# Exploring a minibinder's interface with a YCII-related protein

The starting design is a helical minibinder of 94 residues, and its target is a bacterial YCII-related domain-containing protein.

Target sequence: MKFLVSVIDSQTRSPHTPQEIKAIDDFNDKLSAHGQRIFAGGLDSPASAIVFDNRNGANKSSEGPFISSDEFFSGFWIIEAESMEIAKELAAEGSRSCNRKVELRPLLG

Starting binder: SRVVREIREIVRRLQRGEFRDEEDLIRVLRELLRAVRRVETLEAVEEAREALEGLRSVIIWARKNFSSEEPHEVLYEIFKTAREARYALYAASQ

A model of the two together, with the target as the first chain:
């Protein structure tokens, strides 16, 4: 089963500390060692987002995030886990490692 | 350096699971061991020596004990010690 683990940040949040970077690296190495790390990455600032809206031929676009919020996605993992229970454990570990709020969401299919 | 890049690439192959079976894994670990030994003899850097010795020891242990250990624990130790050695070699080159 595949899951998206989205890292949530805020504009008042500092960059990762050296300790957090080390813990993130260690978590990634554990995921890879278990074959659980499909892909992961950081996201640029919400100010770098562009929204395209072509519903019903609207042909609209705007700069910035699709929703104005104090919280935003700053990174993610796509993980492979045998169950939702295992995925919950991995998401909780990811949240501790990066010292950030995370959202766990199953991929469809 | 070129040898440090070689170590990194071999570890990336392992991280992607680019080995078919235990025999293939042992062959990749032999490649990694050779690359580490080259750095130890060609780029003698005192500051990185402990980290390189650590990595070499883990590779030797892994090749000997892979069949009797959990694969993910063996791979984790290799990834962790290789990361520490890379950081030490990078720091020594500054």
């Amino acid at each position: 089963m595949k899951f998206l683990v989205s890292v949530i940040d805020s504009q008042t949040r500092s960059p990762h500390t050296p300790q957090e970077i080390k813990a993130i690296d260690d978590f990634n190495d554990k995921l890879s060692a278990h074959g659980q790390r499909i892909f992961a990455g950081g996201l640029d600032s919400p100010a770098s987002a562009i929204v395209f809206d072509n519903r019903n031929g609207a042909n609209k676009s705007s700069e910035g995030p699709f929703i104005s919020s104090d919280e935003f996605f700053s990174g993610f993992w796509i993980i492979e886990a045998e169950s939702m229970e295992i995925a919950k454990e991995l998401a909780a570990e990811g949240s501790r490692s990066c010292n950030r709020k995370v959202e766990l969401r199953p991929l469809l299919g | 350096s070129r040898v440090v890049r070689e170590i990194r690439e071999i570890v990336r192959r392992l991280q992607r699971g680019e080995f078919r079976d235990e025999e293939d894994l042992i062959r990749v670990l032999r490649e990694l061991l050779r690359a580490v030994r080259r750095v130890e003899t060609l780029e003698a850097v005192e500051e990185a020596r402990e980290a390189l010795e650590g990595l070499r020891s883990v590779i030797i242990w892994a090749r000997k004990n892979f069949s009797s250990e959990e694969p993910h624990e063996v791979l984790y130790e290799i990834f962790k010690t290789a990361r520490e050695a890379r950081y030490a070699l990078y720091a020594a080159s500054q």

The binder rests its fourth helix against a target helix. Binder H72, L75 and F79 gather around target A33, while Y76, R83 and Y87 face an acidic stretch formed by target D25, D26 and D29.

All structures and outcomes here are computed predictions, not measurements. Each candidate is compared with the best design so far, called the template. Substitutions are always in the binder.

## L75->K

L75 packs against target A33. With lysine there, predicted binding is sharply reduced, and no reliable pose emerges. Alanine's methyl group offers nothing to offset a charge, which probably makes lysine a poor neighbor.

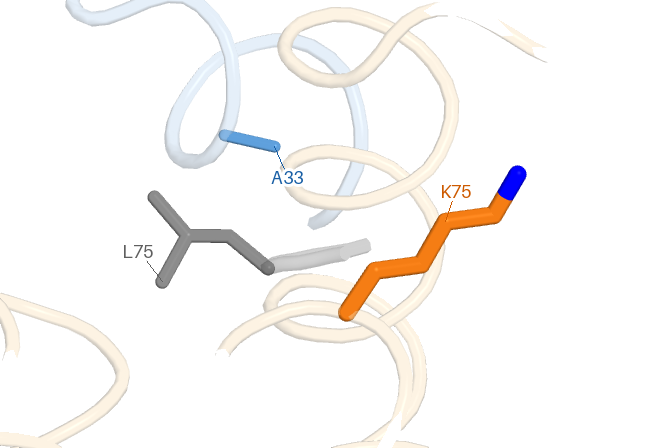
L75->K beside target A33, overlaid on the earlier pose, with the old side chain gray, the new one orange and target residues blue. In every panel, a dashed line is a polar contact in that particular model; the text goes by what most predictions agree on, which may be fewer bonds.

## Y87->H

Y87 hydrogen-bonds to target D25. Histidine is predicted to strengthen binding greatly, and this candidate becomes the template.

H87 only grazes D25, but the binder shifts and its third helix engages. R56 forms a salt bridge with target E80, I59 packs on H34, and R63 hydrogen-bonds to the H34 backbone. The gain seems to come from this new seating, even though H72 loses its packing on A33.

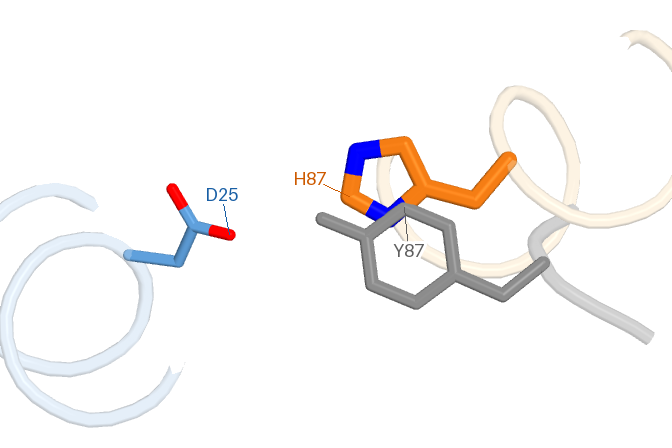
Y87->H beside target D25.

## K64->Y + H72->Q + R83->H

K64 has no steady partner. H72 hydrogen-bonds to the backbone of target A33 and packs on H34, while R83 forms salt bridges with D25 and D29.

The candidate is far inferior by the score and has no dependable pose. Losing arginine's charge is a plausible cause, though the substitutions cannot be separated here.

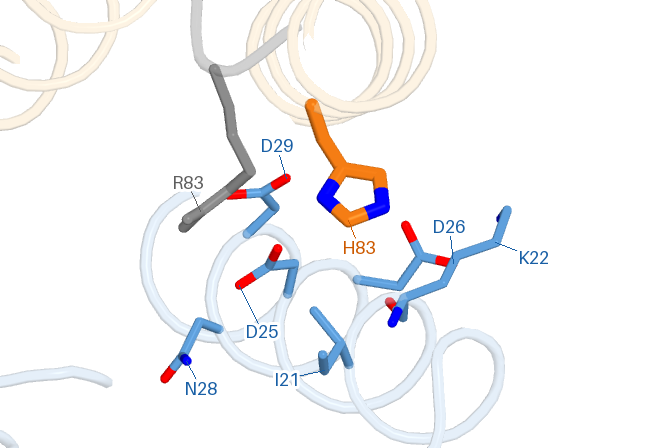
R83->H near target D25, D26 and D29.

## H72->S + L75->A + F79->W

All three original residues meet target A33, with H72 also touching H34 and F79 covering D29 and S32. The combination is predicted to be very harmful, leaving the binder's placement uncertain. Shrinking two side chains while enlarging their neighbor may spoil the fit around A33.

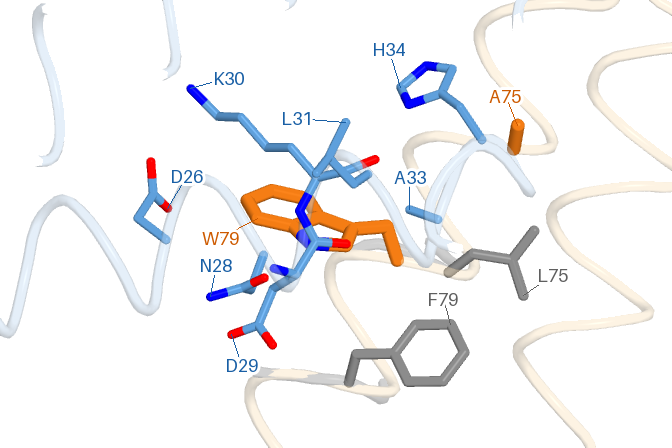
F79->W and L75->A overlaid on the earlier pose, near target D29, A33 and H34.

## R63->T + H72->S + F79->Q

R63 links to target E82 and the H34 backbone, H72 to A33 and H34, and F79 to D29, S32 and A33. Predicted binding falls steeply, with no convincing pose. Removing a salt bridge and two rings probably strips support from both helices.

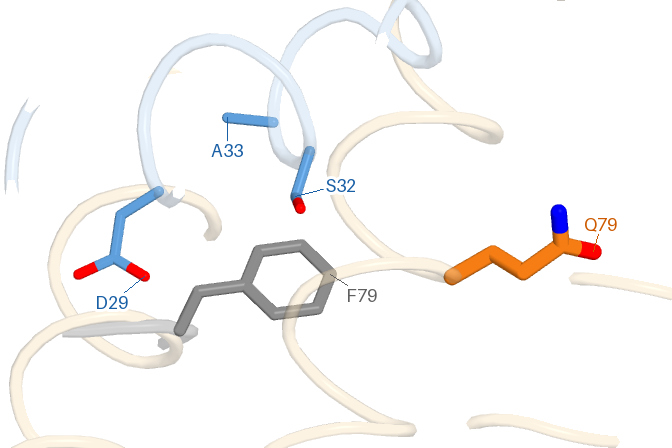
F79->Q overlaid on the earlier pose, beside target D29, S32 and A33.

## Y76->F + F79->Y + A85->K

Y76 lies against target D29 and K30, and F79 against D29, S32 and A33. A85 makes no lasting contact. Predicted binding is improved, so all three substitutions enter the template.

F76 adds packing on D26, Y79 keeps the same partners, and K85 stays clear of the target. Moving a hydroxyl between rings may refine the fit, but no single substitution can take the credit.

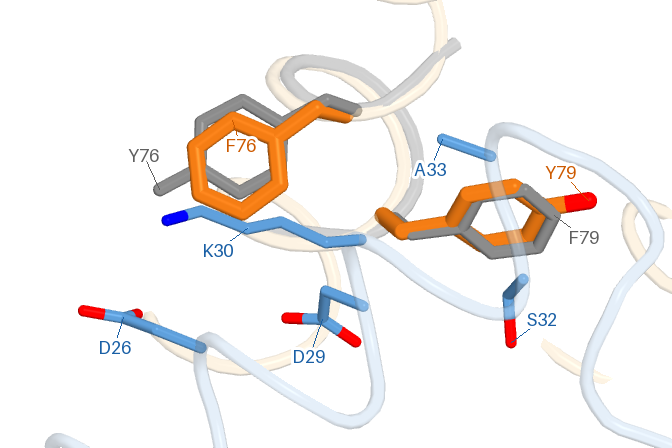
Y76->F and F79->Y against target D26, D29, K30, S32 and A33.

## I59->F + R63->L + K80->A

I59 packs on target H34, R63 pairs with E82, and K80 sits near the similarly charged K22. These substitutions are predicted to impair binding severely, and no trustworthy pose is found. Crowding at H34 or the missing salt bridge could outweigh any relief from repulsion.

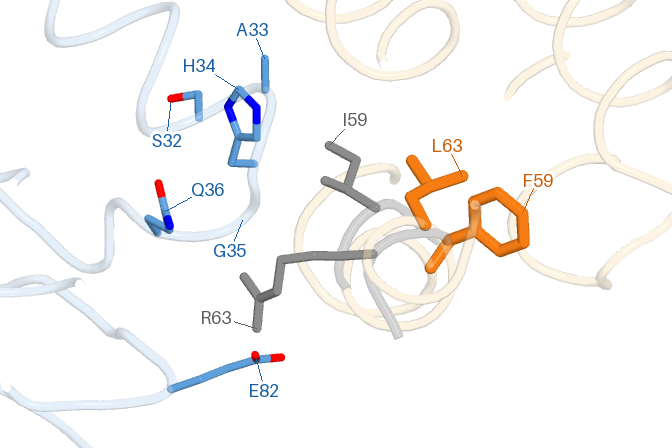
I59->F and R63->L overlaid on the earlier pose, near target H34 and E82.

## V39->I + I59->A + I60->Y

V39 is in a loop with no steady target contact. I59 rests on target H34, and I60 just brushes G35. The candidate is superior by the score and takes over as the template.

Y60 spreads across G35, E80 and E82, while A59 still touches H34 and I39 remains out of contact. R56 gains packing on G35 and I38, and R63 hydrogen-bonds to H34. Glycine leaves room for a flat ring, and alanine may let the helix settle closer, though neither effect is isolated.

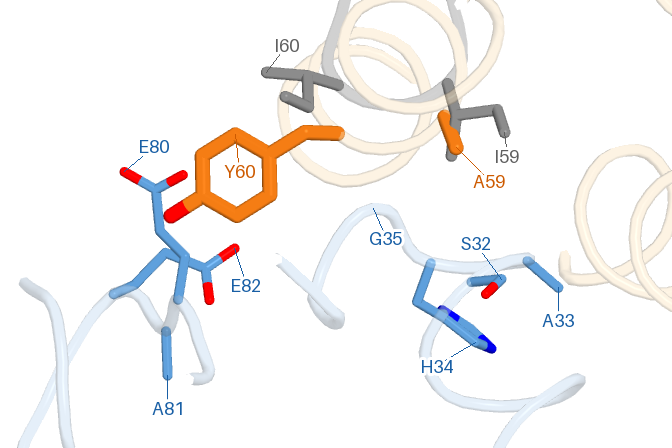
I59->A and I60->Y near target H34, G35, E80 and E82.

## R83->N

In the current template, R83 forms salt bridges with target D25, D26 and D29. Asparagine is predicted to weaken binding greatly.

N83 manages only a hydrogen bond to D25. Farther away, R56 loses E80 and I38, and Y60 loses G35, with new contacts at R63 and K64 failing to compensate. A short, neutral side chain apparently cannot anchor the acidic cluster.

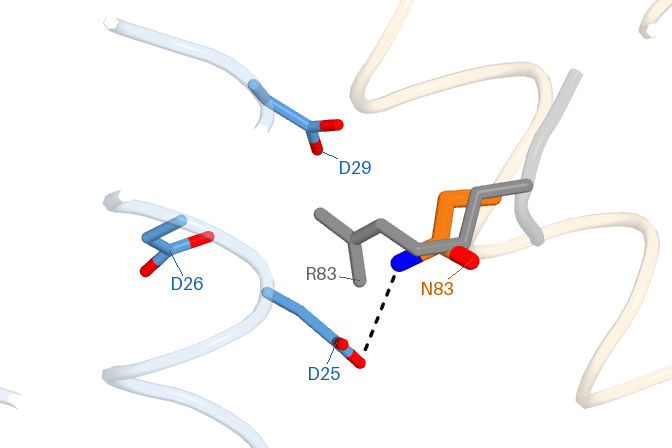
R83->N facing target D25, D26 and D29.

## E69->S

E69 makes only glancing contact with target H34. Predicted binding is essentially unchanged by serine, and the template keeps glutamate. S69 has no steady partner, suggesting that this contact contributes little.

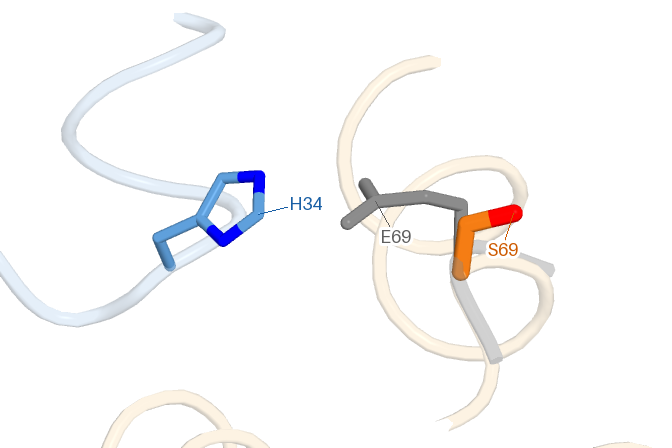
E69->S near target H34.

## R83->H

This substitution alone replaces the arginine bridging target D25, D26 and D29. Predicted binding is greatly reduced.

H83 packs on D25 and hydrogen-bonds to D29, but the salt bridges vanish, and R56 and Y60 lose the same contacts as with asparagine. Histidine is shorter than arginine and mostly neutral, so both results point to a need for charge and reach.

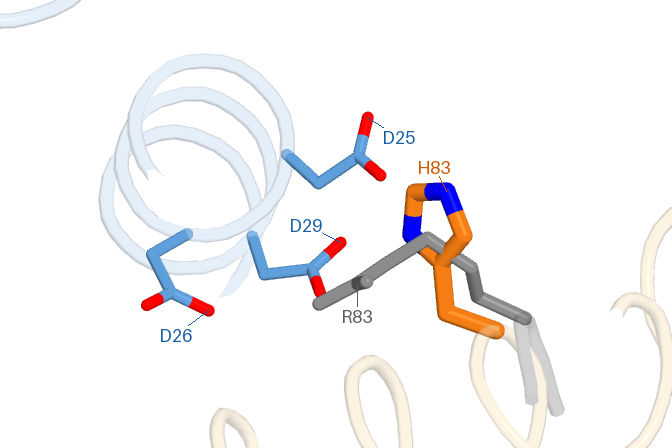
R83->H facing target D25, D26 and D29.

## A59->L + Y60->M + F76->I

A59 touches target H34, Y60 covers G35, E80 and E82, and F76 lies over D26, D29 and K30. The candidate is much inferior by the score, without a credible pose. Losing two flat rings while adding bulk at 59 may disrupt the fit of both helices.

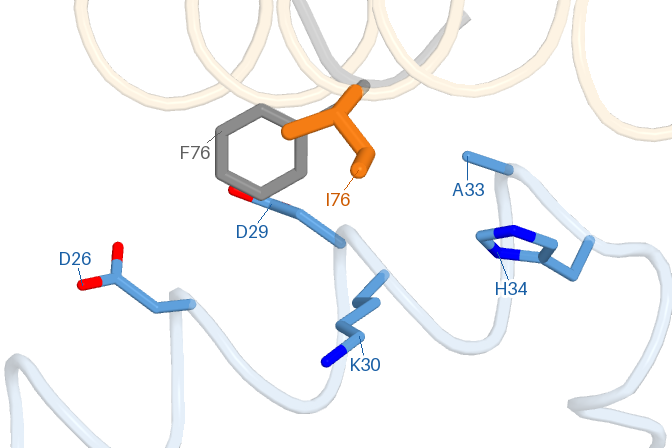
F76->I near target D26, D29 and K30.

## R56->K + L75->F + F76->L

R56 pairs with target E80 and packs on G35 and I38. L75 meets A33, and F76 meets D26, D29 and K30. Together, the substitutions are predicted to be highly harmful.

K56 loses the salt bridge and ends up near the positive R37. F75 retains A33, L76 trades D26 for A33, and Y60 and R63 both lose packing on E82. Keeping the charge at 56 does not preserve its pairing here, although the other substitutions may share the blame.

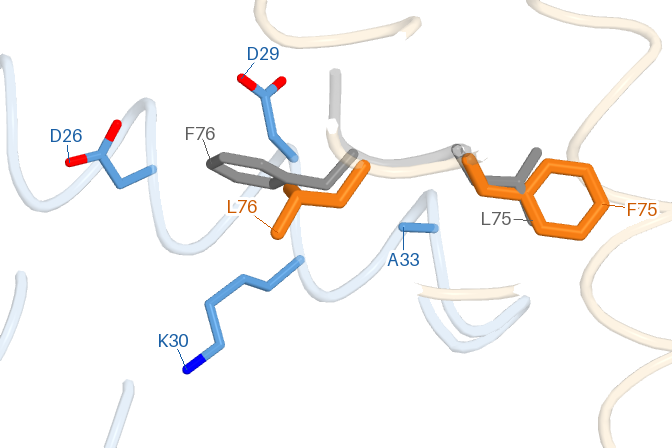
F76->L and L75->F near target D26, D29, K30 and A33.

## Y60->F + R63->H + Y79->Q

Y60 covers target G35, E80 and E82. R63 contacts H34 and Q36 and forms a salt bridge with E82, while Y79 spans D29, S32 and A33. Predicted binding is reduced.

F60 trades E82 for Q36 and A81, and H63 hydrogen-bonds to H34, Q36 and E82. Those contacts may not repay the lost salt bridge and Q79's failure to reach A33.

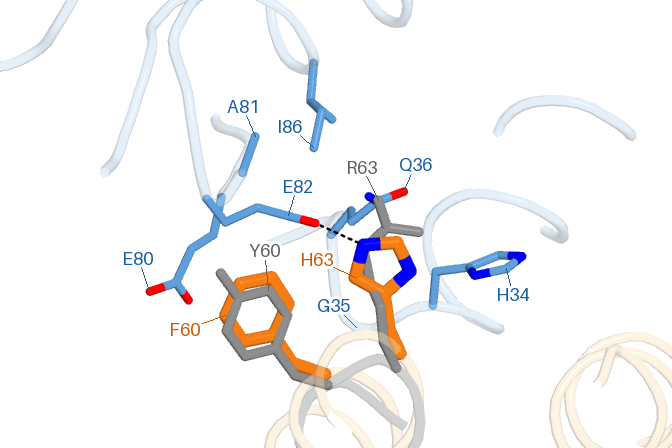
Y60->F and R63->H near target H34, G35, Q36, E80 and E82.

## R63->V + L75->I + F76->Y

R63 reaches target H34, Q36 and E82, L75 sits on A33, and F76 covers D26, D29 and K30. This set is predicted to impair binding substantially.

I75 keeps A33 and Y76 hydrogen-bonds to D26, but V63 only packs on H34. Losing arginine's polar links is a likely contributor.

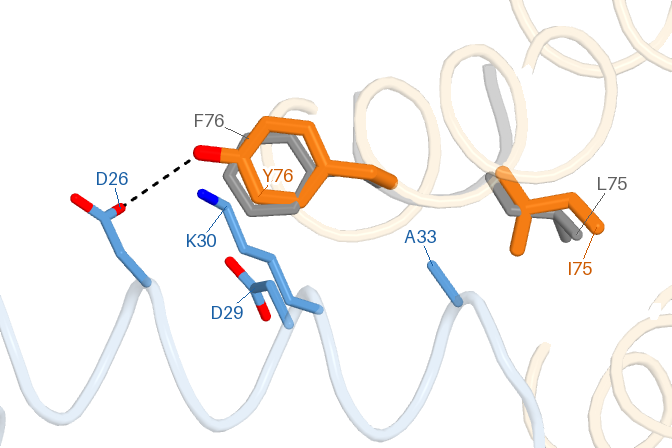
F76->Y and L75->I near target D26, D29, K30 and A33.

## R56->F + E69->L + Y79->R

R56 contacts target G35, I38 and E80, E69 skims H34, and Y79 rests on D29, S32 and A33. The modelled outcome is weaker binding.

F56 packs on G35, R37 and I38 but cannot form a salt bridge, and L69 still only skims H34. R79 loses A33 and gains no salt bridge to D29. Y60 and K64 make new polar links to E80, apparently too little to offset the losses.

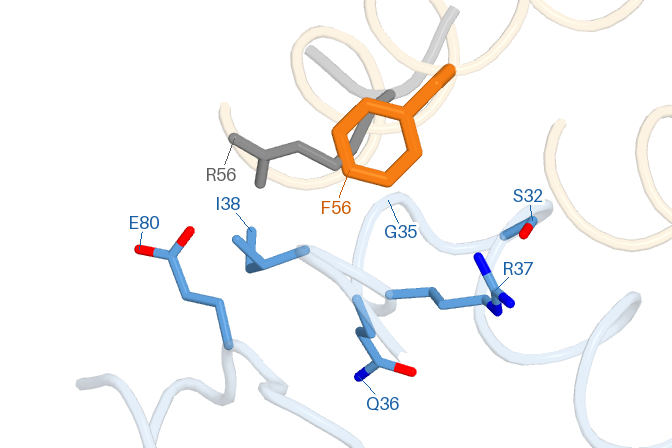
R56->F near target G35, R37, I38 and E80.

## The resulting design

The best design is the template formed by V39->I + I59->A + I60->Y, which also carries Y87->H and Y76->F + F79->Y + A85->K. Its predicted binding is greatly improved over the start, and its interface is modelled with confidence.

Final binder: SRVVREIREIVRRLQRGEFRDEEDLIRVLRELLRAVRRIETLEAVEEAREALEGLRSVAYWARKNFSSEEPHEVLFEIYKTAREKRHALYAASQ

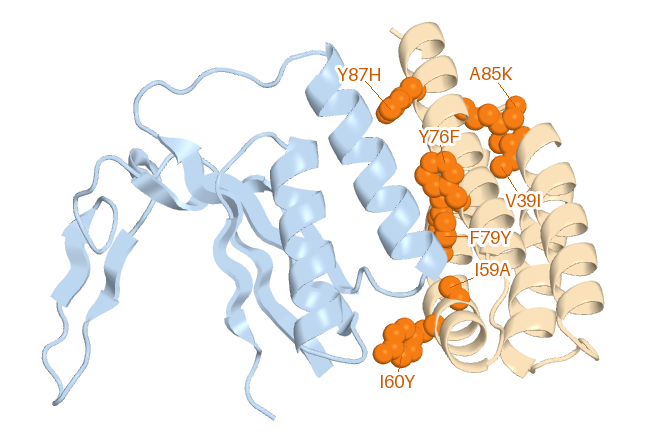
The final complex, with the target pale blue, the binder pale orange and side chains that differ from the start as orange spheres.

## What this target wants

The predictions favor a binder that engages with two helices. On the fourth, the clearest need is a long, positive side chain at 83, with arginine facing target D25, D26 and D29. They also favor nonpolar L75 on A33, H72 at the A33 backbone, and aromatic rings at 76 and 79 along the target helix. Histidine is preferred to tyrosine at 87, apparently because it lets the third helix engage.

On that helix, the favored arrangement has R56 and R63 pairing with target E80 and E82, a small A59 against H34, and Y60 over G35. Evidence for these positions, and for 72, 76 and 79, comes from combined substitutions and is less certain.

The predictions argue against lysine at 75 and short, neutral residues at 83, and more tentatively against giving up the other interface arginines or the aromatic rings. Position 69 tolerates serine.